# Binder mutations at the surface of a Pseudomonas cytochrome c

The target is a class I cytochrome c from Pseudomonas, a member of a family of heme-bearing electron carriers.

Target sequence: MGAVMAALLLSGAASAADEMQALLPLCSSCHGAAGVSVAPNFPNLAGQRDVYLRKQLQDFRSGARKDPVMSPVAAGLTDAQIEAAVRYYTGQKP

Starting binder, 90 residues: MEIIAEIDFEYKGKKFHIIIFRKDGKLFAEVDGEEFEVYSNSFVFEAEGIEFIIFRSKDPFRYIAIENGKASAYKIKDPSIVEKLKEVLQ

Predicted complex (target, then binder):
């Protein structure tokens, strides 16, 4: 009986996890690590629809939506970082 | 441990000395004896009951201070701090 080599399962996954790991402290300081906000004036992100969250981050970045805190945060995000945040928070249970 | 930068950060008359150093291939910020991991485009530290998030933005760095449940964002204008952050944040 052959065994599946564990080494064959390691390629590629670390870079995606590293992307969100780097982004998480920035986002979670206000929105919580699980996407449940630590204060009533910050919206919960957990379980949000991906289309809506992506649009909000893109709109903050472009200036179509303005907020004195979220606008400069989103202005520094690449498309890959927006997608990582969207995937992470829309996967959280509210 | 390799020291990369030292930043004298000021917020509303309060002064914080931030030591950026490399340990085990990762960057850390030490403030008041506590260590906080530094990530590619941001880091967070907490001191005197205030949480600070220093991050890359378009112009090119800003910080958020979270104090008493309120968040405020500020541009980092001090050129000496900006130059040091360019060495630390991507």
């Amino acid at each position: 009986m052959g065994a599946v080599m564990a080494a064959l399962l390691l390629s590629g996954a670390a870079s995606a996890a590293d992307e969100m790991q780097a982004l998480l402290p920035l986002c979670s300081s206000c929105h919580g690590a699980a996407g449940v906000s630590v204060a009533p004036n910050f919206p919960n992100l957990a379980g949000q629809r991906d289309v809506y969250l992506r649009k909000q981050l893109q709109d903050f970045r472009s200036g179509a939506r303005k907020d004195p805190v979220m606008s400069p945060v989103a202005a520094g995000l690449t498309d890959a970082q927006i997608e990582a945040a969207v995937r992470y928070y829309t996967g959280q249970k509210p | 441990m390799e020291i990369i930068a030292e930043i004298d950060f000021e917020y509303k008359g309060k002064k914080f000395h931030i030591i950026i150093f490399r340990k085990d291939g990762k960057l850390f910020a030490e403030v008041d004896g506590e260590e906080f991991e530094v990530y590619s485009n941001s880091f967070v530290f907490e001191a005197e009951g205030i949480e600070f998030i220093i991050f890359r933005s378009k112009d090119p760095f800003r910080y958020i201070a979270i104090e008493n449940g309120k968040a405020s964002a500020y541009k980092i204008k001090d050129p000496s701090i900006v130059e040091k952050l360019k060495e630390v944040l991507q």

The site is largely helical and nonpolar. It runs from the target's A22, P25, L26, S29 and C30 across to V69, P72, V73 and A75, with F42 in a loop alongside. The binder covers it with strands and their connecting loops.

All structures and binding changes here come from computation, not from laboratory measurement. Each round mutates the best design so far, called the reference, and is compared with it.

## The strands and loops around the target's V69 and P72

In round 1, the K58Y/I64Y variant is predicted to lose affinity. In the reference, binder loop residue K58 lies against the target's A75, and strand residue I64 against its V69. The variant has no reliable pose, so crowding by the new rings is only a conjecture.

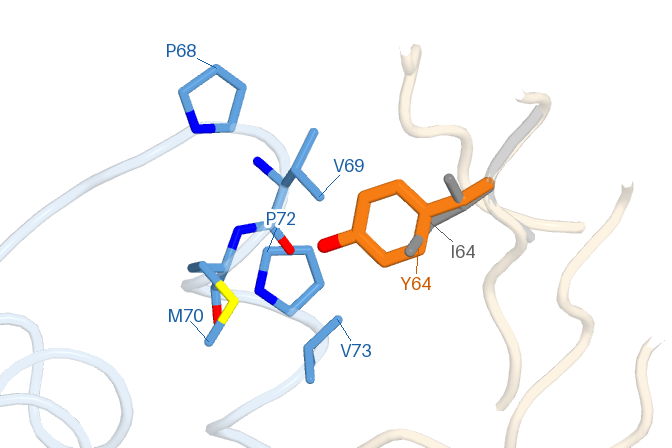
I64Y is laid onto the earlier design's pose near target P68, V69, M70, P72 and V73, with the old side chain gray, the new one orange and target residues blue. Each close-up shows one of several predicted models, with close polar atoms joined by dashes; only those that persist from model to model count as bonds in the text.

Upon K58Q/S72A in round 2, the modelled complex forms less readily. The binder gives up the charge beside the target's A75 and a hydroxyl that only grazes its V69. Again no dependable pose emerges, and the old contacts offer little explanation. The starting design remains the reference.

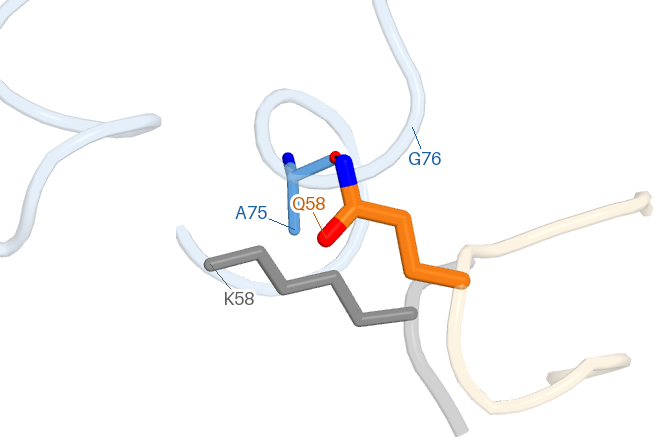
K58Q is shown with target A75 and G76.

In round 3, S40K/R62Y is predicted to enhance affinity greatly. Binder S40 only brushes the target's A22, whereas the longer, positive K40 forms a salt bridge with its E19. Y62 rests on the target's P72 as arginine did, and aromatic rings generally pair well with proline. Binder N41 also gains a hydrogen bond to target Q81, while Y39 leaves target Q21. Either mutation may contribute, and both enter the reference.

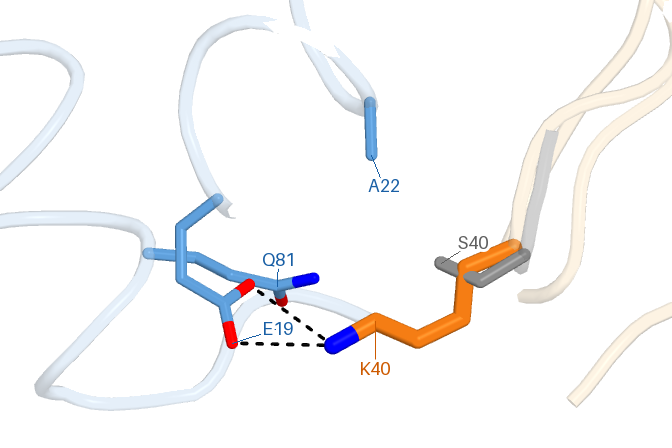
S40K is shown with target E19, A22 and Q81.

Round 4 modifies the binder through E51I/A73R, and its predicted affinity falls sharply. Isoleucine cannot make the hydrogen bond from binder E51 to target S29, and arginine puts a long, charged chain where A73 meets target V69. Without a credible pose, neither can be singled out.

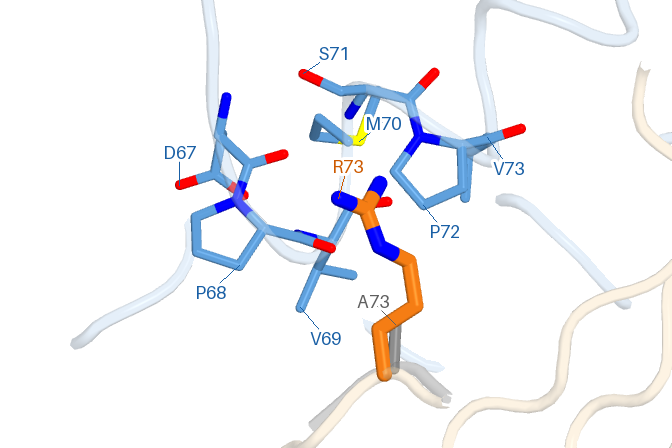
A73R is laid onto the earlier design's pose beside target residues D67 through V73.

In round 5, the S57Q/Y62V variant's predicted engagement fades markedly. Binder S57 hydrogen-bonds to the backbone of target P72, and Q57 extends this to V73 and G76. V62, however, scarcely reaches the proline that tyrosine covered. The binder also loses its links to target E19, A22 and Q81, suggesting that extra backbone bonds cannot offset a looser fit elsewhere.

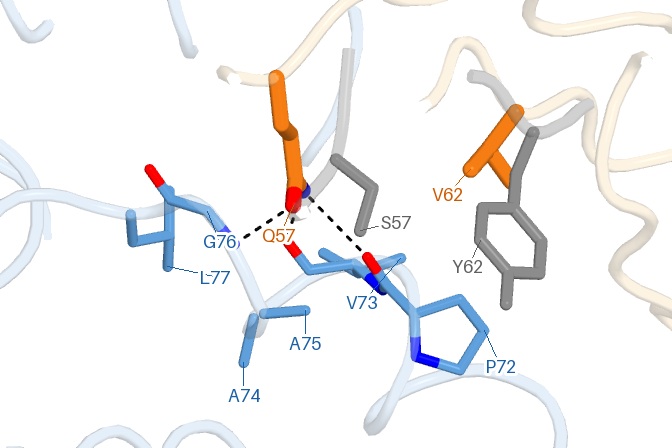
S57Q and Y62V are shown with target residues P72 through L77.

The N41D/A71F variant of round 6 is expected to lose much affinity. Aspartate adds negative charge where binder N41 bonds to target Q81, and phenylalanine adds bulk where A71 already meets target F42. Either could disrupt the fit, but the pose is too uncertain to tell.

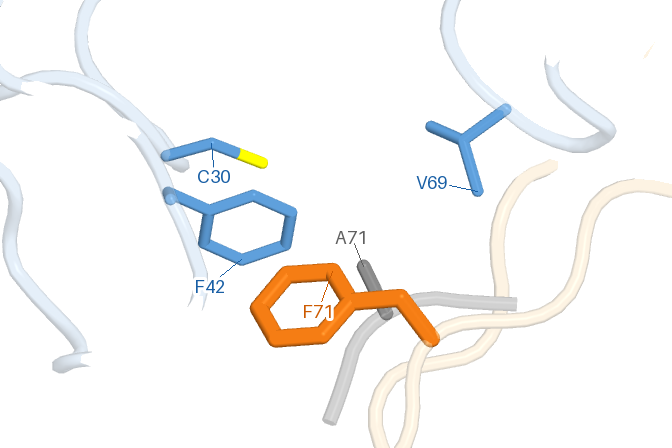
A71F is shown with target C30, F42 and V69.

## The nonpolar center and its polar rim

Upon Y39F/F55Y in round 7, the complex is predicted to form less readily. Binder F39 keeps tyrosine's contact with target P25 but loses A22. Y55 still lies on the target's L26, P72 and V73, and binder S57 gains a bond to the backbone of target G76. The new hydroxyl at 55 may be poorly suited to such nonpolar surroundings.

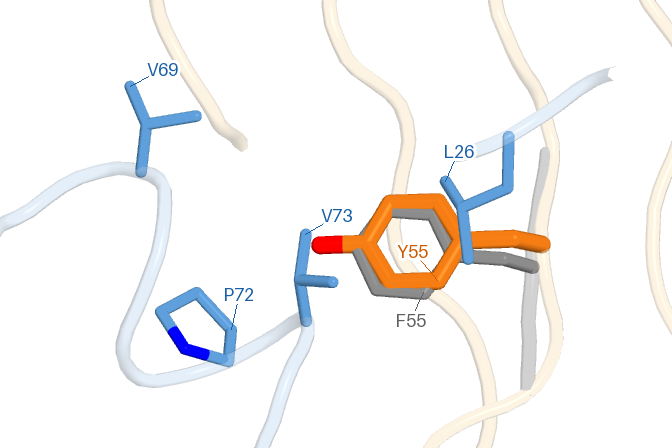
F55Y is shown with target L26, V69, P72 and V73.

In round 8, K40R/A73V is predicted to reduce affinity. Binder R40 retains the salt bridge to target E19 and adds contact with A22. V73 on the binder reaches target P72 as well as V69, but binder I64 loses its hold on V69. The branched valine may be displacing that contact.

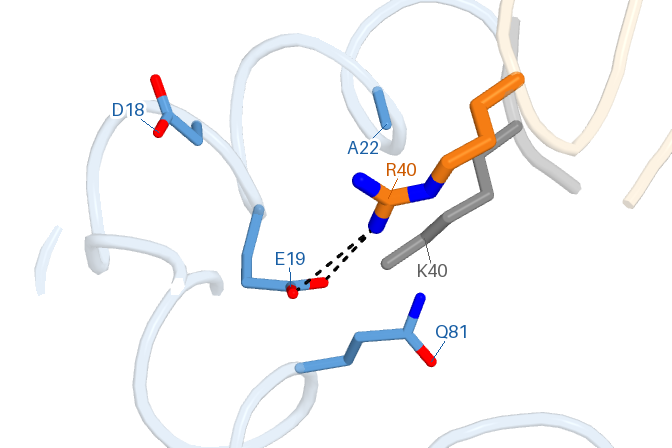
K40R is shown with target D18, E19, A22 and Q81.

With E51K/K86R in round 9, the binder's computed affinity rises. K51 only skims the target's S29, to which glutamate was hydrogen-bonded, and binder helix position 86 makes no stable contact before or after. Contact with target A22 passes from binder Y39 to K40. These changes do not readily explain the gain, but both mutations are carried forward.

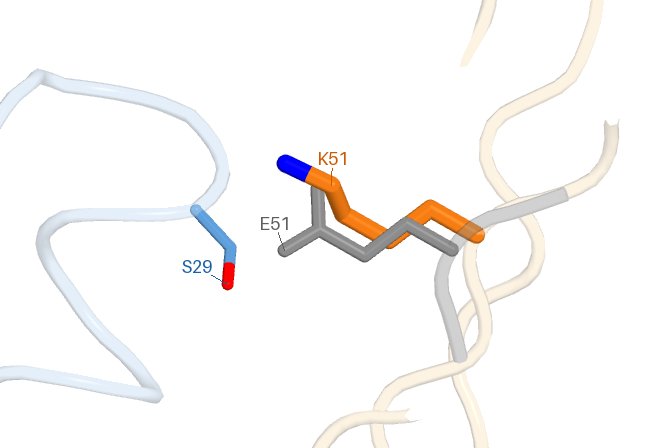
E51K is shown with target S29.

In round 10, the Y39F/A71G variant's modelled engagement weakens greatly. Binder position 39 still lies on target P25, but G71 only grazes the target's N41, F42 and V69, where alanine sat against F42. The salt bridge to target E19 disappears, as does binder I66's contact with target S29. Glycine may leave a gap and loosen the strand, although Y39F could share the cost.

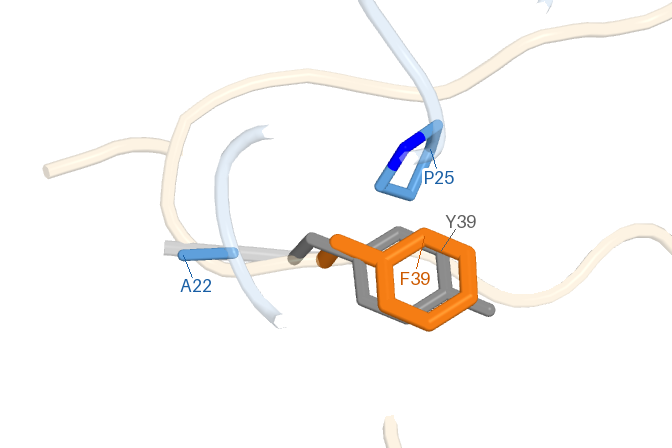
Y39F is shown with target A22 and P25.

The K70R/A73N variant of round 11 is predicted to lose substantial affinity. Binder R70 drops lysine's faint contact with target N41. N73 hydrogen-bonds to the backbone of target V69 and touches both V69 and P72, while binder S57 gains a bond to target G76. The added contacts do not explain the loss, though an amide may fit this nonpolar patch less well than a methyl group.

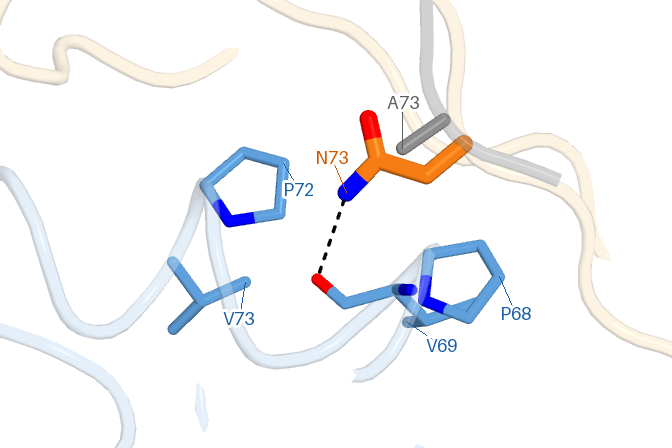
A73N is shown with target P68, V69, P72 and V73.

Upon I64M/I66L in round 12, the modelled complex forms far less readily. Binder M64 adds target V73 to V69, L66 adds target C30 to S29, and S57 again bonds to target G76. Meanwhile, binder V44 leaves target P25 and I53 leaves target L26. Replacing the strand-favoring isoleucines may shift how the whole sheet sits.

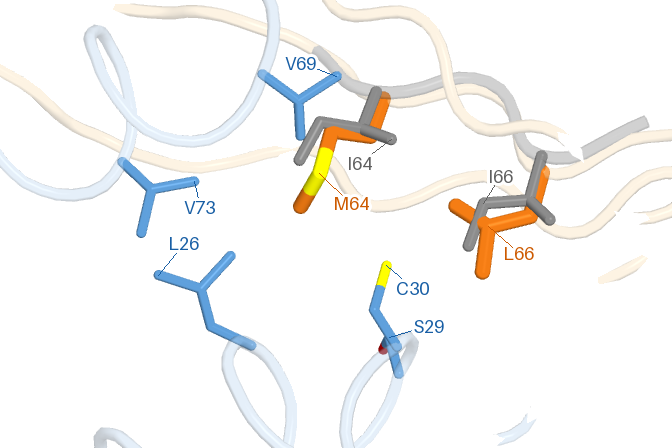
I64M and I66L are shown with target L26, S29, C30, V69 and V73.

## The edge facing the target's P25 and L26

In round 13, Y39E/I53S is predicted to enhance affinity. Binder E39 contacts both A22 and P25 of the target, where tyrosine reached only P25. S53 largely gives up isoleucine's contacts with target L26 and S29, but binder S42 and K51 now settle against those residues, respectively. Binder K40 leaves target A22, and K58 slips from target A75. The smaller side chains may allow closer seating, and the pair joins the reference.

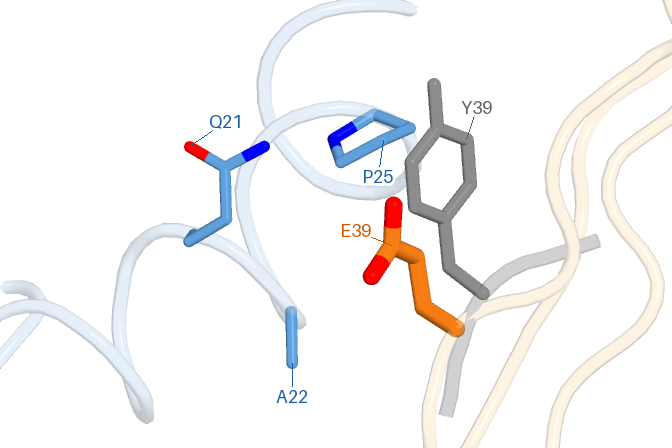
Y39E is shown with target Q21, A22 and P25.

Round 14 introduces S42V/A73Y, and predicted affinity drops steeply. Both mutations enlarge small binder residues, S42 against target L26 and A73 against target V69. No trustworthy pose results. Crowding is plausible, as every variant with a larger residue at binder position 73 has fared worse, though always alongside another mutation.

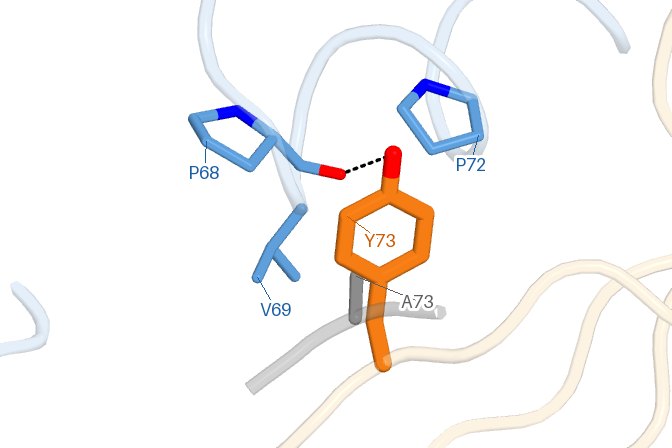
A73Y is shown with target P68, V69 and P72.

In round 15, the S42N/K58R variant's predicted engagement remains about steady. Binder N42 keeps serine's contact with target L26 and bonds to the backbone of target A22. R58 bonds to the backbone of target R61 and firms up lysine's marginal contact with A75. The loss of the bond between binder N41 and target Q81 may cancel these gains, and the reference is unchanged.

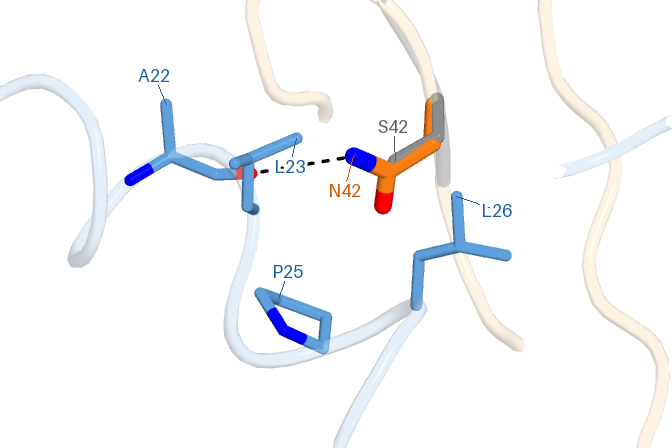
S42N is shown with target A22, L23, P25 and L26.

The I3V/S42N variant of round 16 is expected to lose affinity. Binder position 3 has no lasting target contact with either side chain. N42 stays against target L26 and bonds to the backbones of A22 and L26, but binder N41 again loses target Q81. Asparagine at 42 thus seems to compromise its neighbor's bond, which K58R may have offset in the previous round.

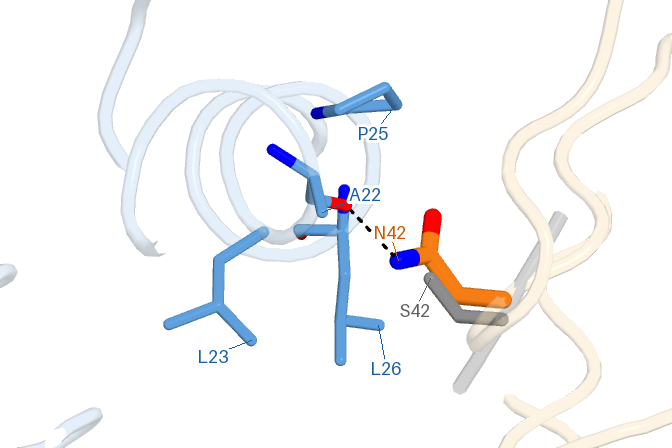
S42N is shown in this variant with target A22, L23, P25 and L26.

Upon S42E/K51E in round 17, the complex is predicted to form much less readily. Binder E42 lies on target P25 as well as L26, and E51 keeps contact with target S29 while restoring the earlier hydrogen bond. A carboxylate against nonpolar residues may be costly, and the reversal at 51 undoes part of round 9.

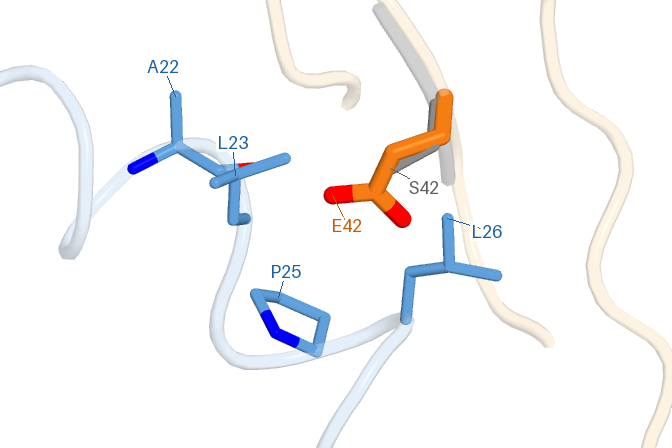
S42E is shown with target A22, L23, P25 and L26.

## The interface as a whole

The best design is that of round 13, carrying Y39E/S40K/E51K/I53S/R62Y/K86R. Its interface is modelled with confidence, and its predicted binding is far better than that of the start.

Final sequence: MEIIAEIDFEYKGKKFHIIIFRKDGKLFAEVDGEEFEVEKNSFVFEAEGIKFSIFRSKDPFYYIAIENGKASAYKIKDPSIVEKLREVLQ

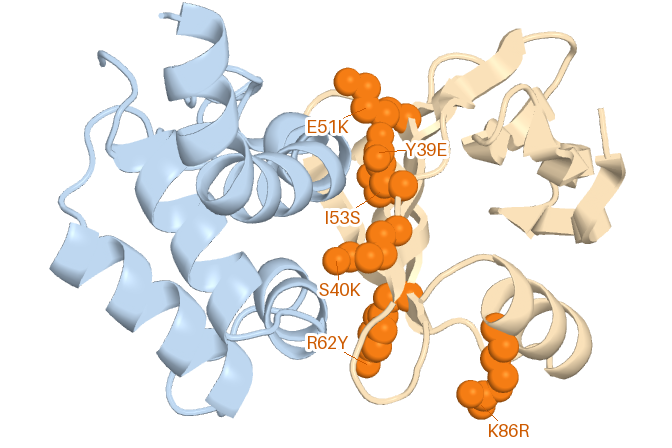
The whole final complex is shown with the target pale blue, the binder pale orange and the side chains that differ from the start as orange spheres.

Because mutations come in pairs, preferences at single positions are inferences. The predictions favor a nonpolar center, with binder F55 on the target's L26, P72 and V73, an aromatic Y62 on its P72, and V44 on its P25. They favor isoleucine at binder positions 64 and 66, against the target's V69 and its S29 and C30, and alanine at 71 and 73, against its F42 and V69.

At the rim, the predictions favor a positive residue at binder position 40 for target E19, N41 for target Q81, and S57 for the backbone of target P72. They also favor E39 over the target's A22 and P25, K51 beside its S29, and small serines at 42 and 53 near its L26.

The changes to avoid are added bulk at binder positions 71 and 73, glycine at 71, replacement of the isoleucines at 64 and 66, and glutamate at 42 with 51. Extra backbone hydrogen bonds bring no predicted gain in these variants, so the existing fit is worth preserving ahead of new contacts.